User: The target is the chemotaxis protein CheC from Sulfolobaceae, possibly one domain of it: MIIKSIRILFKFSYPYTLDLRDMIRILKDLSYVISDNLPLTPPGSMILGSVTALKDDLIVEFNNITGTISFFIQSLDKIDLVEEDLRRIIGNLNLGKIDYIELSLEMIFNGKLNLNLNMLGGEVVGLEVSSEKKNVRINSYMAMANSYSVLITYKLNEIKELDKVTEEINRDIQELENKGLR

The starting minibinder is: SLFALVVTEEELRENGVSYADAVEIARRVDEEYEALRRAKGPDGELSEEEKARLARLFKAGIRASR

Computed backbone of the complex, before any changes:
């Protein structure tokens, strides 16, 4: 199994209370690099939009229109760095409450996905499993023979739940490996 | 990368647009930005011309709310 991507999205209740310049300043203070510069603007301007910034192997995207901060990481052991940076961001800015947190994990598994089902003139090549807190999408991975892709999305309500999510992820990966082999 | 929509307090007053209304107009433009970005693929980025068109659309929305 190979992890292709990990995204942690934080949705805030008051997205429009923060000028994009304030977030850019905080991200720079946290050592993130932003390749673009804001245009010079008259006094009293409001700036709405999104910015993407990089620090080592962390990528952060902030959008003050939707009120979202997303972190992209390469491994689950980086979750603690995301929590640290997020707490410093919210400690320095008034973003309101976190409405929800969404962790998305994309993986490629070895082995043939055998659904043994045809319909509407085609072979069924995937499935989706959904519950209140978790959505799982499984599809044949067309780029490699004998592989399939899995996208799991976990819905969390508060930052402290990230401390435990790795255990749930590891259990879910083990379940997928066991069932995918049968 | 950076996507920015700019409006002044003077522009809002001249057009009779509240801060909340400006954010709602920006939200509709941001939906277009995201749709265009998705259409370009996972690493897609809008050109400066595409961003400028969206910025003009935002300003037109502010003026039309008069």
């Amino acid at each position: 199994m190979i992890i292709k991507s990990i995204r942690i999205l934080f949705k805030f209740s008051y997205p429009y209370t923060l000028d994009l310049r304030d977030m850019i300043r905080i991200l720079k203070d946290l050592s993130y690099v932003i390749s673009d510069n804001l245009p010079l603007t008259p006094p009293g301007s409001m700036i709405l939009g999104s910015v993407t910034a990089l620090k080592d192997d962390l990528i952060v995207e902030f959008n003050n229109i939707t009120g979202t901060i997303s972190f992209f990481i390469q491994s689950l052991d980086k979750i603690d760095l995301v929590e640290e940076d997020l707490r410093r961001i919210i400690g320095n800015l008034n973003l309101g409450k976190i409405d929800y947190i969404e962790l998305s994990l994309e993986m490629i598994f070895n082995g043939k996905l055998n659904l043994n089902l045809n319909m509407l003139g085609g072979e069924v090549v995937g499935l989706e499993v959904s519950s209140e807190k978790k959505n799982v999408r499984i599809n044949s991975y067309m780029a490699m023979a004998n592989s399939y892709s899995v996208l799991i999305t976990y819905k969390l309500n508060e930052i402290k739940e990230l401390d435990k999510v790795t255990e749930e992820i590891n259990r879910d990966i083990q379940e997928l490996e066991n069932k995918g082999l049968r | 990368s950076l996507f920015a929509l700019v409006v002044t307090e003077e522009e809002l007053r001249e057009n009779g647009v509240s801060y909340a209304d400006a954010v709602e107009i920006a939200r509709r433009v941001d939906e277009e930005y995201e749709a265009l970005r998705r259409a370009k693929g996972p690493d897609g980025e809008l050109s400066e011309e595409e961003k400028a068109r969206l910025a003009r659309l935002f300003k037109a929305g502010i003026r039309a709310s008069r």

Where do they meet?

Expert: The binder's first strand pairs through backbone hydrogen bonds with target Met46, Leu48, Ser50 and Thr52. Its second helix lies against target Tyr16, Met46, Leu48, Glu61, Asn63 and Ile65. All structures and binding effects here are computed, not measured.

User: Binder Val23, in the second helix, rests against target Tyr16. What does V23A do?

Expert: Predicted binding is essentially unchanged. Alanine still reaches Tyr16, so valine's extra methyl groups seem dispensable. The starting design remains the baseline.

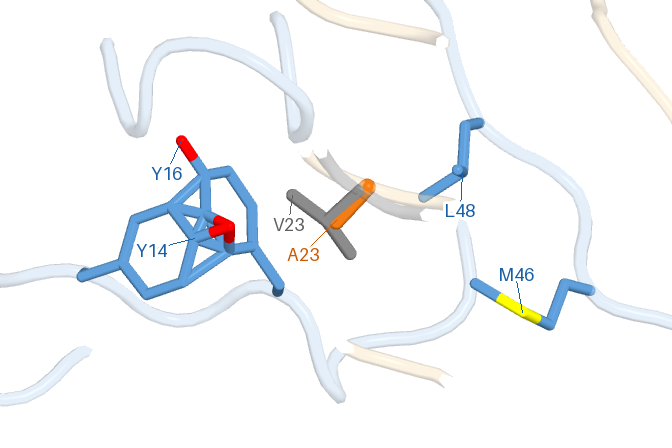
V23A near target Tyr14, Tyr16, Met46 and Leu48, with the old side chain gray, the new one orange and target residues blue. The close-ups each come from a single predicted structure, whose polar contacts are dashed; the text follows the consensus of the predictions, so the two can differ.

User: In the same helix, Tyr19 touches target Tyr16 and Met46 and hydrogen-bonds to the Tyr16 backbone. What about Y19R?

Expert: It is computed to be favorable, and this mutant becomes the baseline. Arg19 gives up Tyr16, keeps Met46 and hydrogen-bonds to the backbone of target Gly44. Its long chain probably lets it lie along the methionine while its tip reaches a backbone carbonyl.

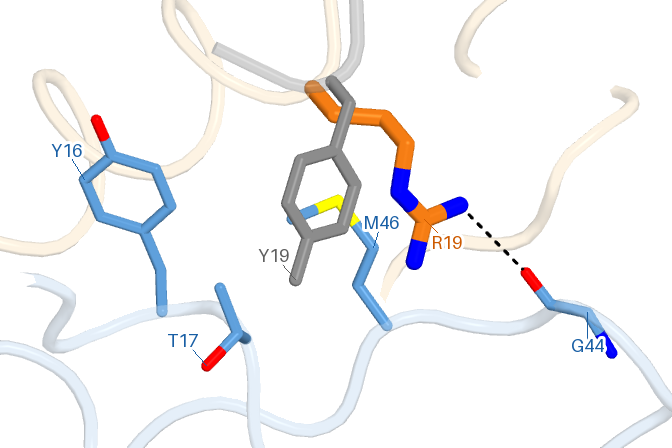
Y19R beside target Tyr16, Thr17, Gly44 and Met46.

User: Asp21, also in that helix, has no steady target contact. Does D21E matter?

Expert: The substitution is predicted to be harmless, but is not kept. Glutamate carries the same charge and makes no lasting contact either.

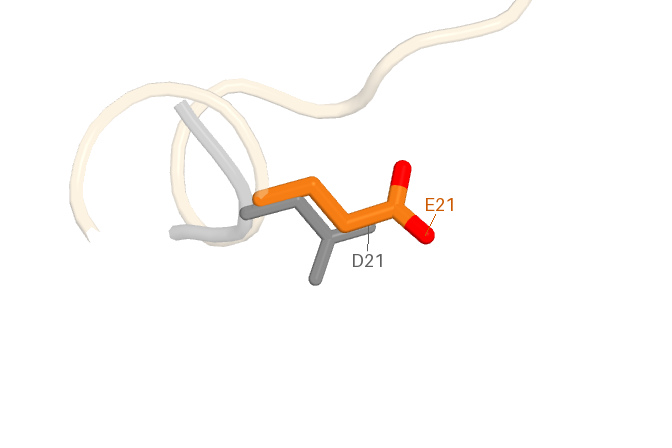
D21E, with no target residue near enough to draw.

User: Further along, Glu32 also lacks a stable contact. How does E32V fare?

Expert: Predicted binding is about the same, so the baseline stands. Valine stays clear of the target too, which may be why losing the charge matters so little.

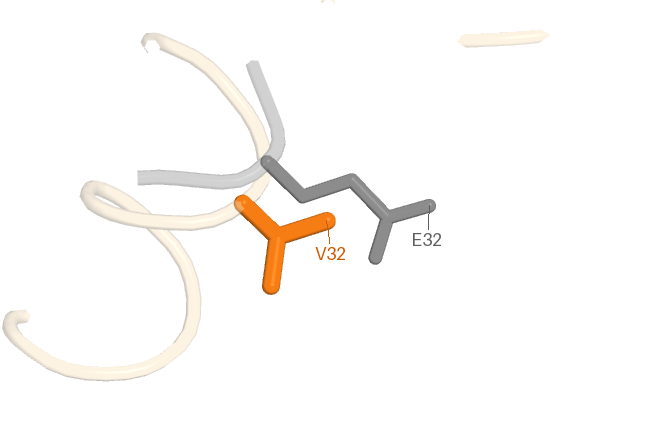
E32V, with no target residue within drawing range.

User: Binder Asp30 hydrogen-bonds to target Asn63 and leans on Ile65. What happens with D30N?

Expert: This is predicted to boost binding, and the baseline now carries both Y19R and D30N. Asn30 keeps both contacts. Binder Phe3 now meets target Gly49, binder Tyr33 meets Ser50, and binder Glu34 no longer sits close to the like-charged target Glu61. A neutral amide plausibly suits a surface bearing that acid, and may be easier to bury than a carboxylate.

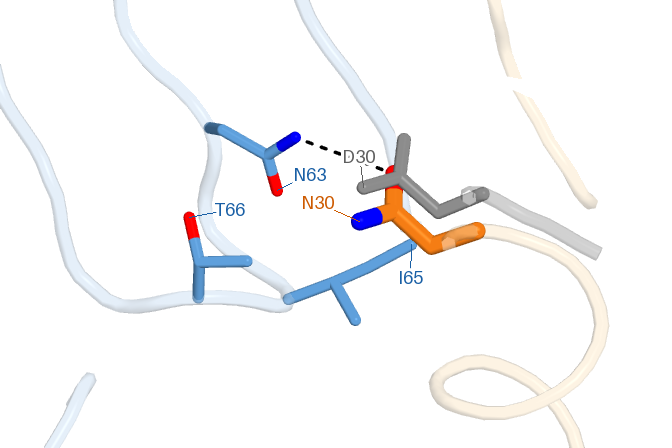
D30N beside target Asn63, Ile65 and Thr66.

User: Arg19 bonds to the target's Gly44 backbone and lies on Met46. And R19I?

Expert: That mutant is less likely to bind, by the model, and is dropped. Isoleucine touches Met46, but its side chain cannot hydrogen-bond, and binder Ala22 loses its own Met46 contact. Hydrophobic contact alone seems insufficient here.

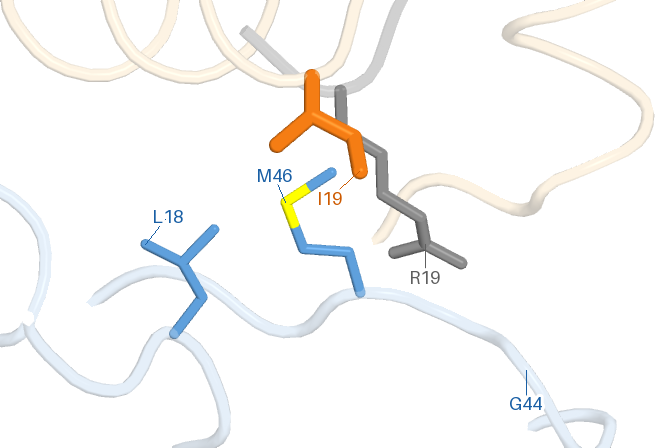
R19I near target Leu18, Gly44 and Met46.

User: Ala26, in the second helix, sits against target Leu48 and Ile65. What does A26L do?

Expert: It is computed to be strongly unfavorable and is discarded. No reliable bound arrangement emerges, so there are no new contacts to describe. Leucine suits such nonpolar neighbors chemically, but there is probably too little room for it.

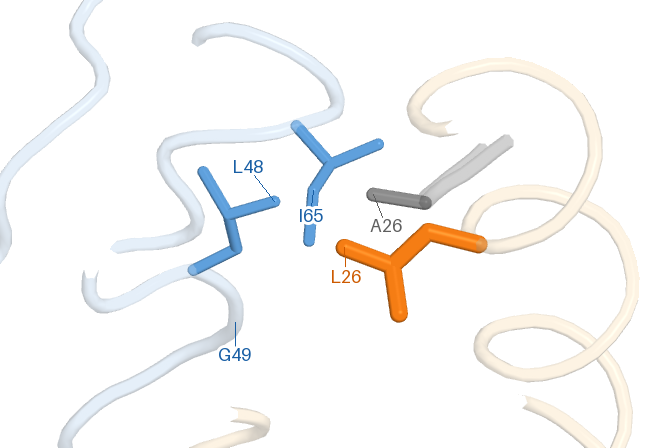
A26L with target Leu48, Gly49 and Ile65.

User: Asn30 has its hydrogen bond to target Asn63 and its contact with Ile65. What about N30L?

Expert: Predicted binding is reduced, so asparagine stays. Leucine retains Ile65 but cannot bond to Asn63. Binder Arg37 loses its salt bridge to target Glu61, while binder Val6 and Tyr33 part from Ile47 and Ser50. Removing the charge of the original aspartate is apparently not the whole story: the hydrogen bond seems to matter too.

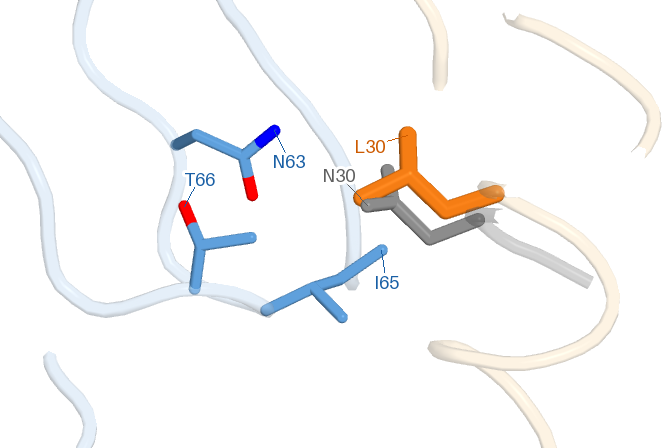
N30L beside target Asn63, Ile65 and Thr66.

User: R19Y restores the original residue in place of the arginine that contacts target Gly44 and Met46. What follows?

Expert: The reversal is predicted to be harmful and is not adopted. Tyrosine touches Met46 without bonding to Gly44, and binder Val6 loses target Ile47. This agrees with the earlier comparison and points to the value of arginine's reach to Gly44.

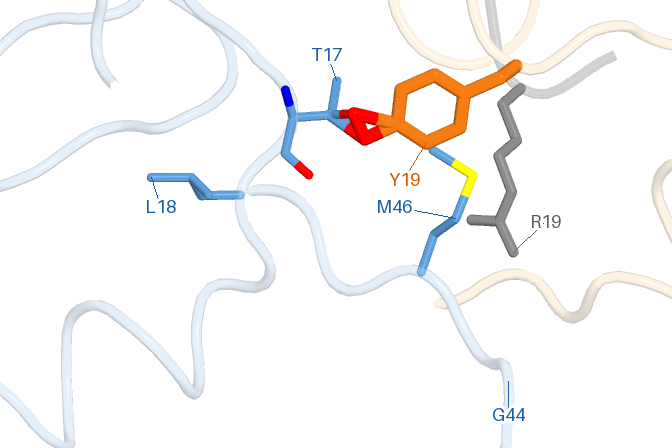
R19Y near target Thr17, Leu18, Gly44 and Met46.

User: On the binder's strand, Phe3 touches target Gly49 and pairs with the Ser50 backbone. How does F3L do?

Expert: It is predicted to diminish binding, so Phe3 stays. Leucine keeps both contacts, and binder Ser1 and Ala4 even gain interactions with target Thr52 and Pro39. However, binder Arg19 loses its Gly44 bond and Ala22 loses Met46. The ring may help position the helix, though the local contacts do not explain the result.

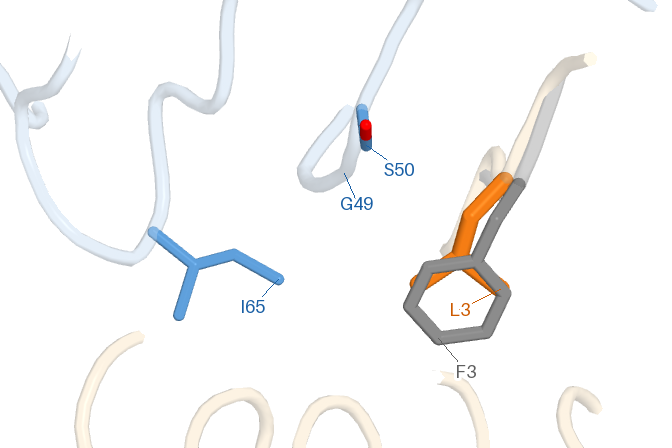
F3L beside target Gly49, Ser50 and Ile65.

User: What if Ala26, against target Leu48 and Ile65, takes the substitution A26W?

Expert: Predicted binding is greatly reduced, and the baseline holds. Tryptophan touches both residues plus target Gly49, while binder Phe3 loses Gly49. Together with the leucine result, this suggests that bulk here crowds the interface, even when it adds a contact.

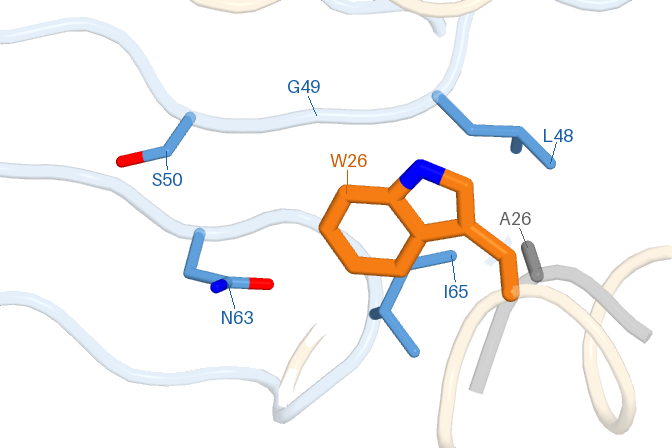
A26W among target Leu48, Gly49, Ser50, Asn63 and Ile65.

User: Binder Leu5 pairs with target Leu48, backbone to backbone. What does L5Q do?

Expert: It is computed to be unfavorable and is set aside. The pairing survives, but binder Phe3, Val6 and Tyr33 lose target Gly49, Ile47 and Ser50, respectively. A polar glutamine may disturb the nonpolar packing that holds strand and helix in place.

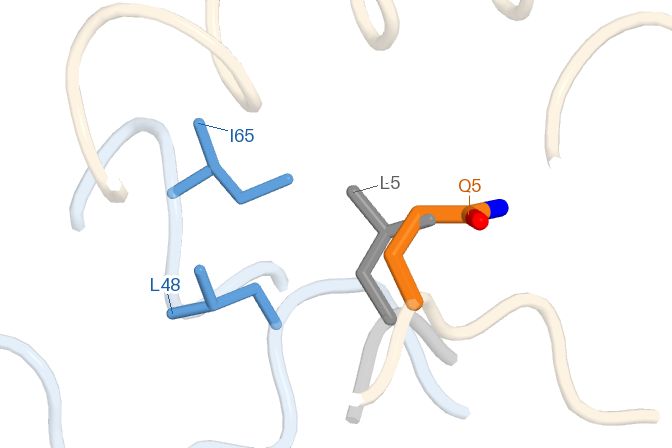
L5Q near target Leu48 and Ile65.

User: Arg27, in the second helix, lies against target Ile65. What about R27Q?

Expert: Predicted binding is effectively unchanged, and the baseline keeps arginine. Glutamine still touches Ile65, so the positive charge appears unnecessary.

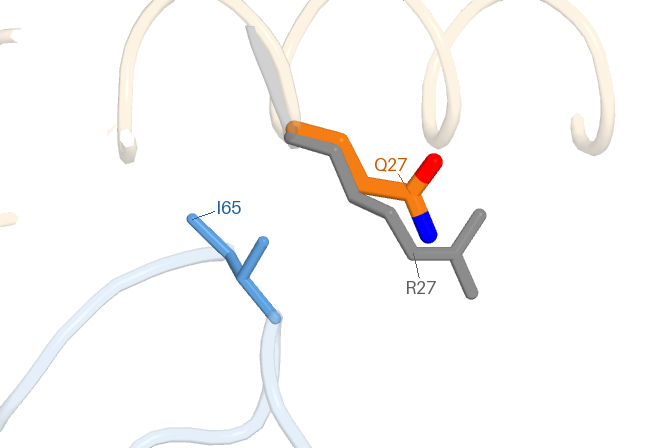
R27Q beside target Ile65.

User: Ala4, on the binder's strand, only grazes target Leu38, Ile47 and Leu48. How does A4N fare?

Expert: This mutant is far less likely to bind, by the model, and is rejected. Asparagine presses on Ile47, while binder Val6 loses that residue and Tyr33 loses target Ser50. A larger, polar group probably fits poorly in this nonpolar spot, though size and polarity cannot be separated here.

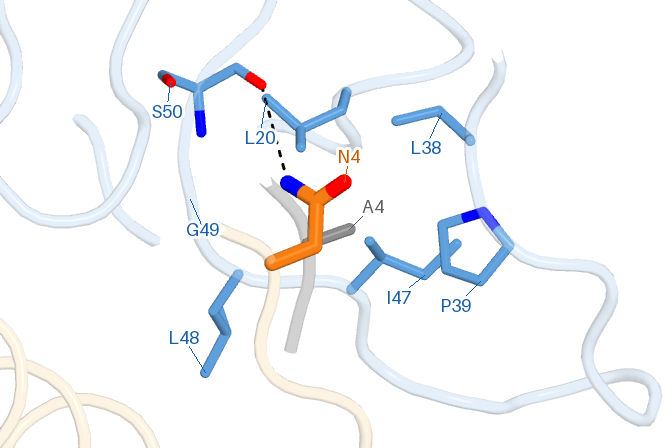
A4N among target Leu20, Leu38, Pro39, Ile47, Leu48 and Ser50.

User: Arg27 has that contact with target Ile65. What does R27W do?

Expert: It is predicted to be harmless but brings no clear gain, so it is not carried forward. Tryptophan touches Ile65 and also target Thr66. The position seems open enough to accept very different side chains.

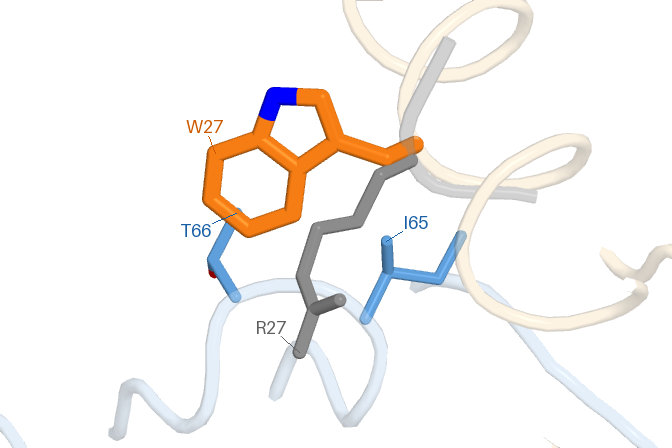
R27W beside target Ile65 and Thr66.

User: Which design comes out best?

Expert: The one combining Y19R and D30N, whose predicted binding is greatly improved over the start, with a confidently modelled interface: SLFALVVTEEELRENGVSRADAVEIARRVNEEYEALRRAKGPDGELSEEEKARLARLFKAGIRASR

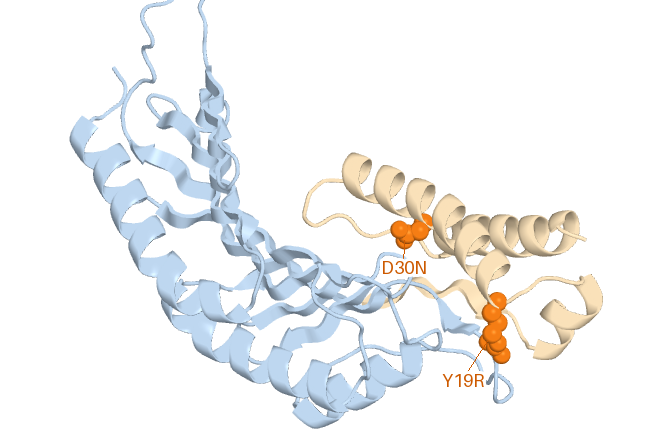
The final complex, with the target pale blue, the binder pale orange and the side chains that differ from the start as orange spheres.

User: What does this target want from a binder?

Expert: The predictions favor a strand paired along target Met46 to Thr52, with a helix packed closely beside it. On the strand, they prefer Phe3 to leucine, nonpolar Leu5 to glutamine and small Ala4 to asparagine.

On the helix, they favor arginine at 19, reaching the target's Gly44 backbone across Met46, and alanine at 26, against Leu48 and Ile65. Position 30 does best with a neutral amide that can bond to target Asn63. Binder Arg37 adds a salt bridge to Glu61, though its importance is untested. Positions 21, 23, 27 and 32 tolerate the substitutions tried.

The predictions argue most strongly against bulk at 26 and asparagine at 4, and also against tyrosine or isoleucine at 19 and an acidic or purely nonpolar side chain at 30.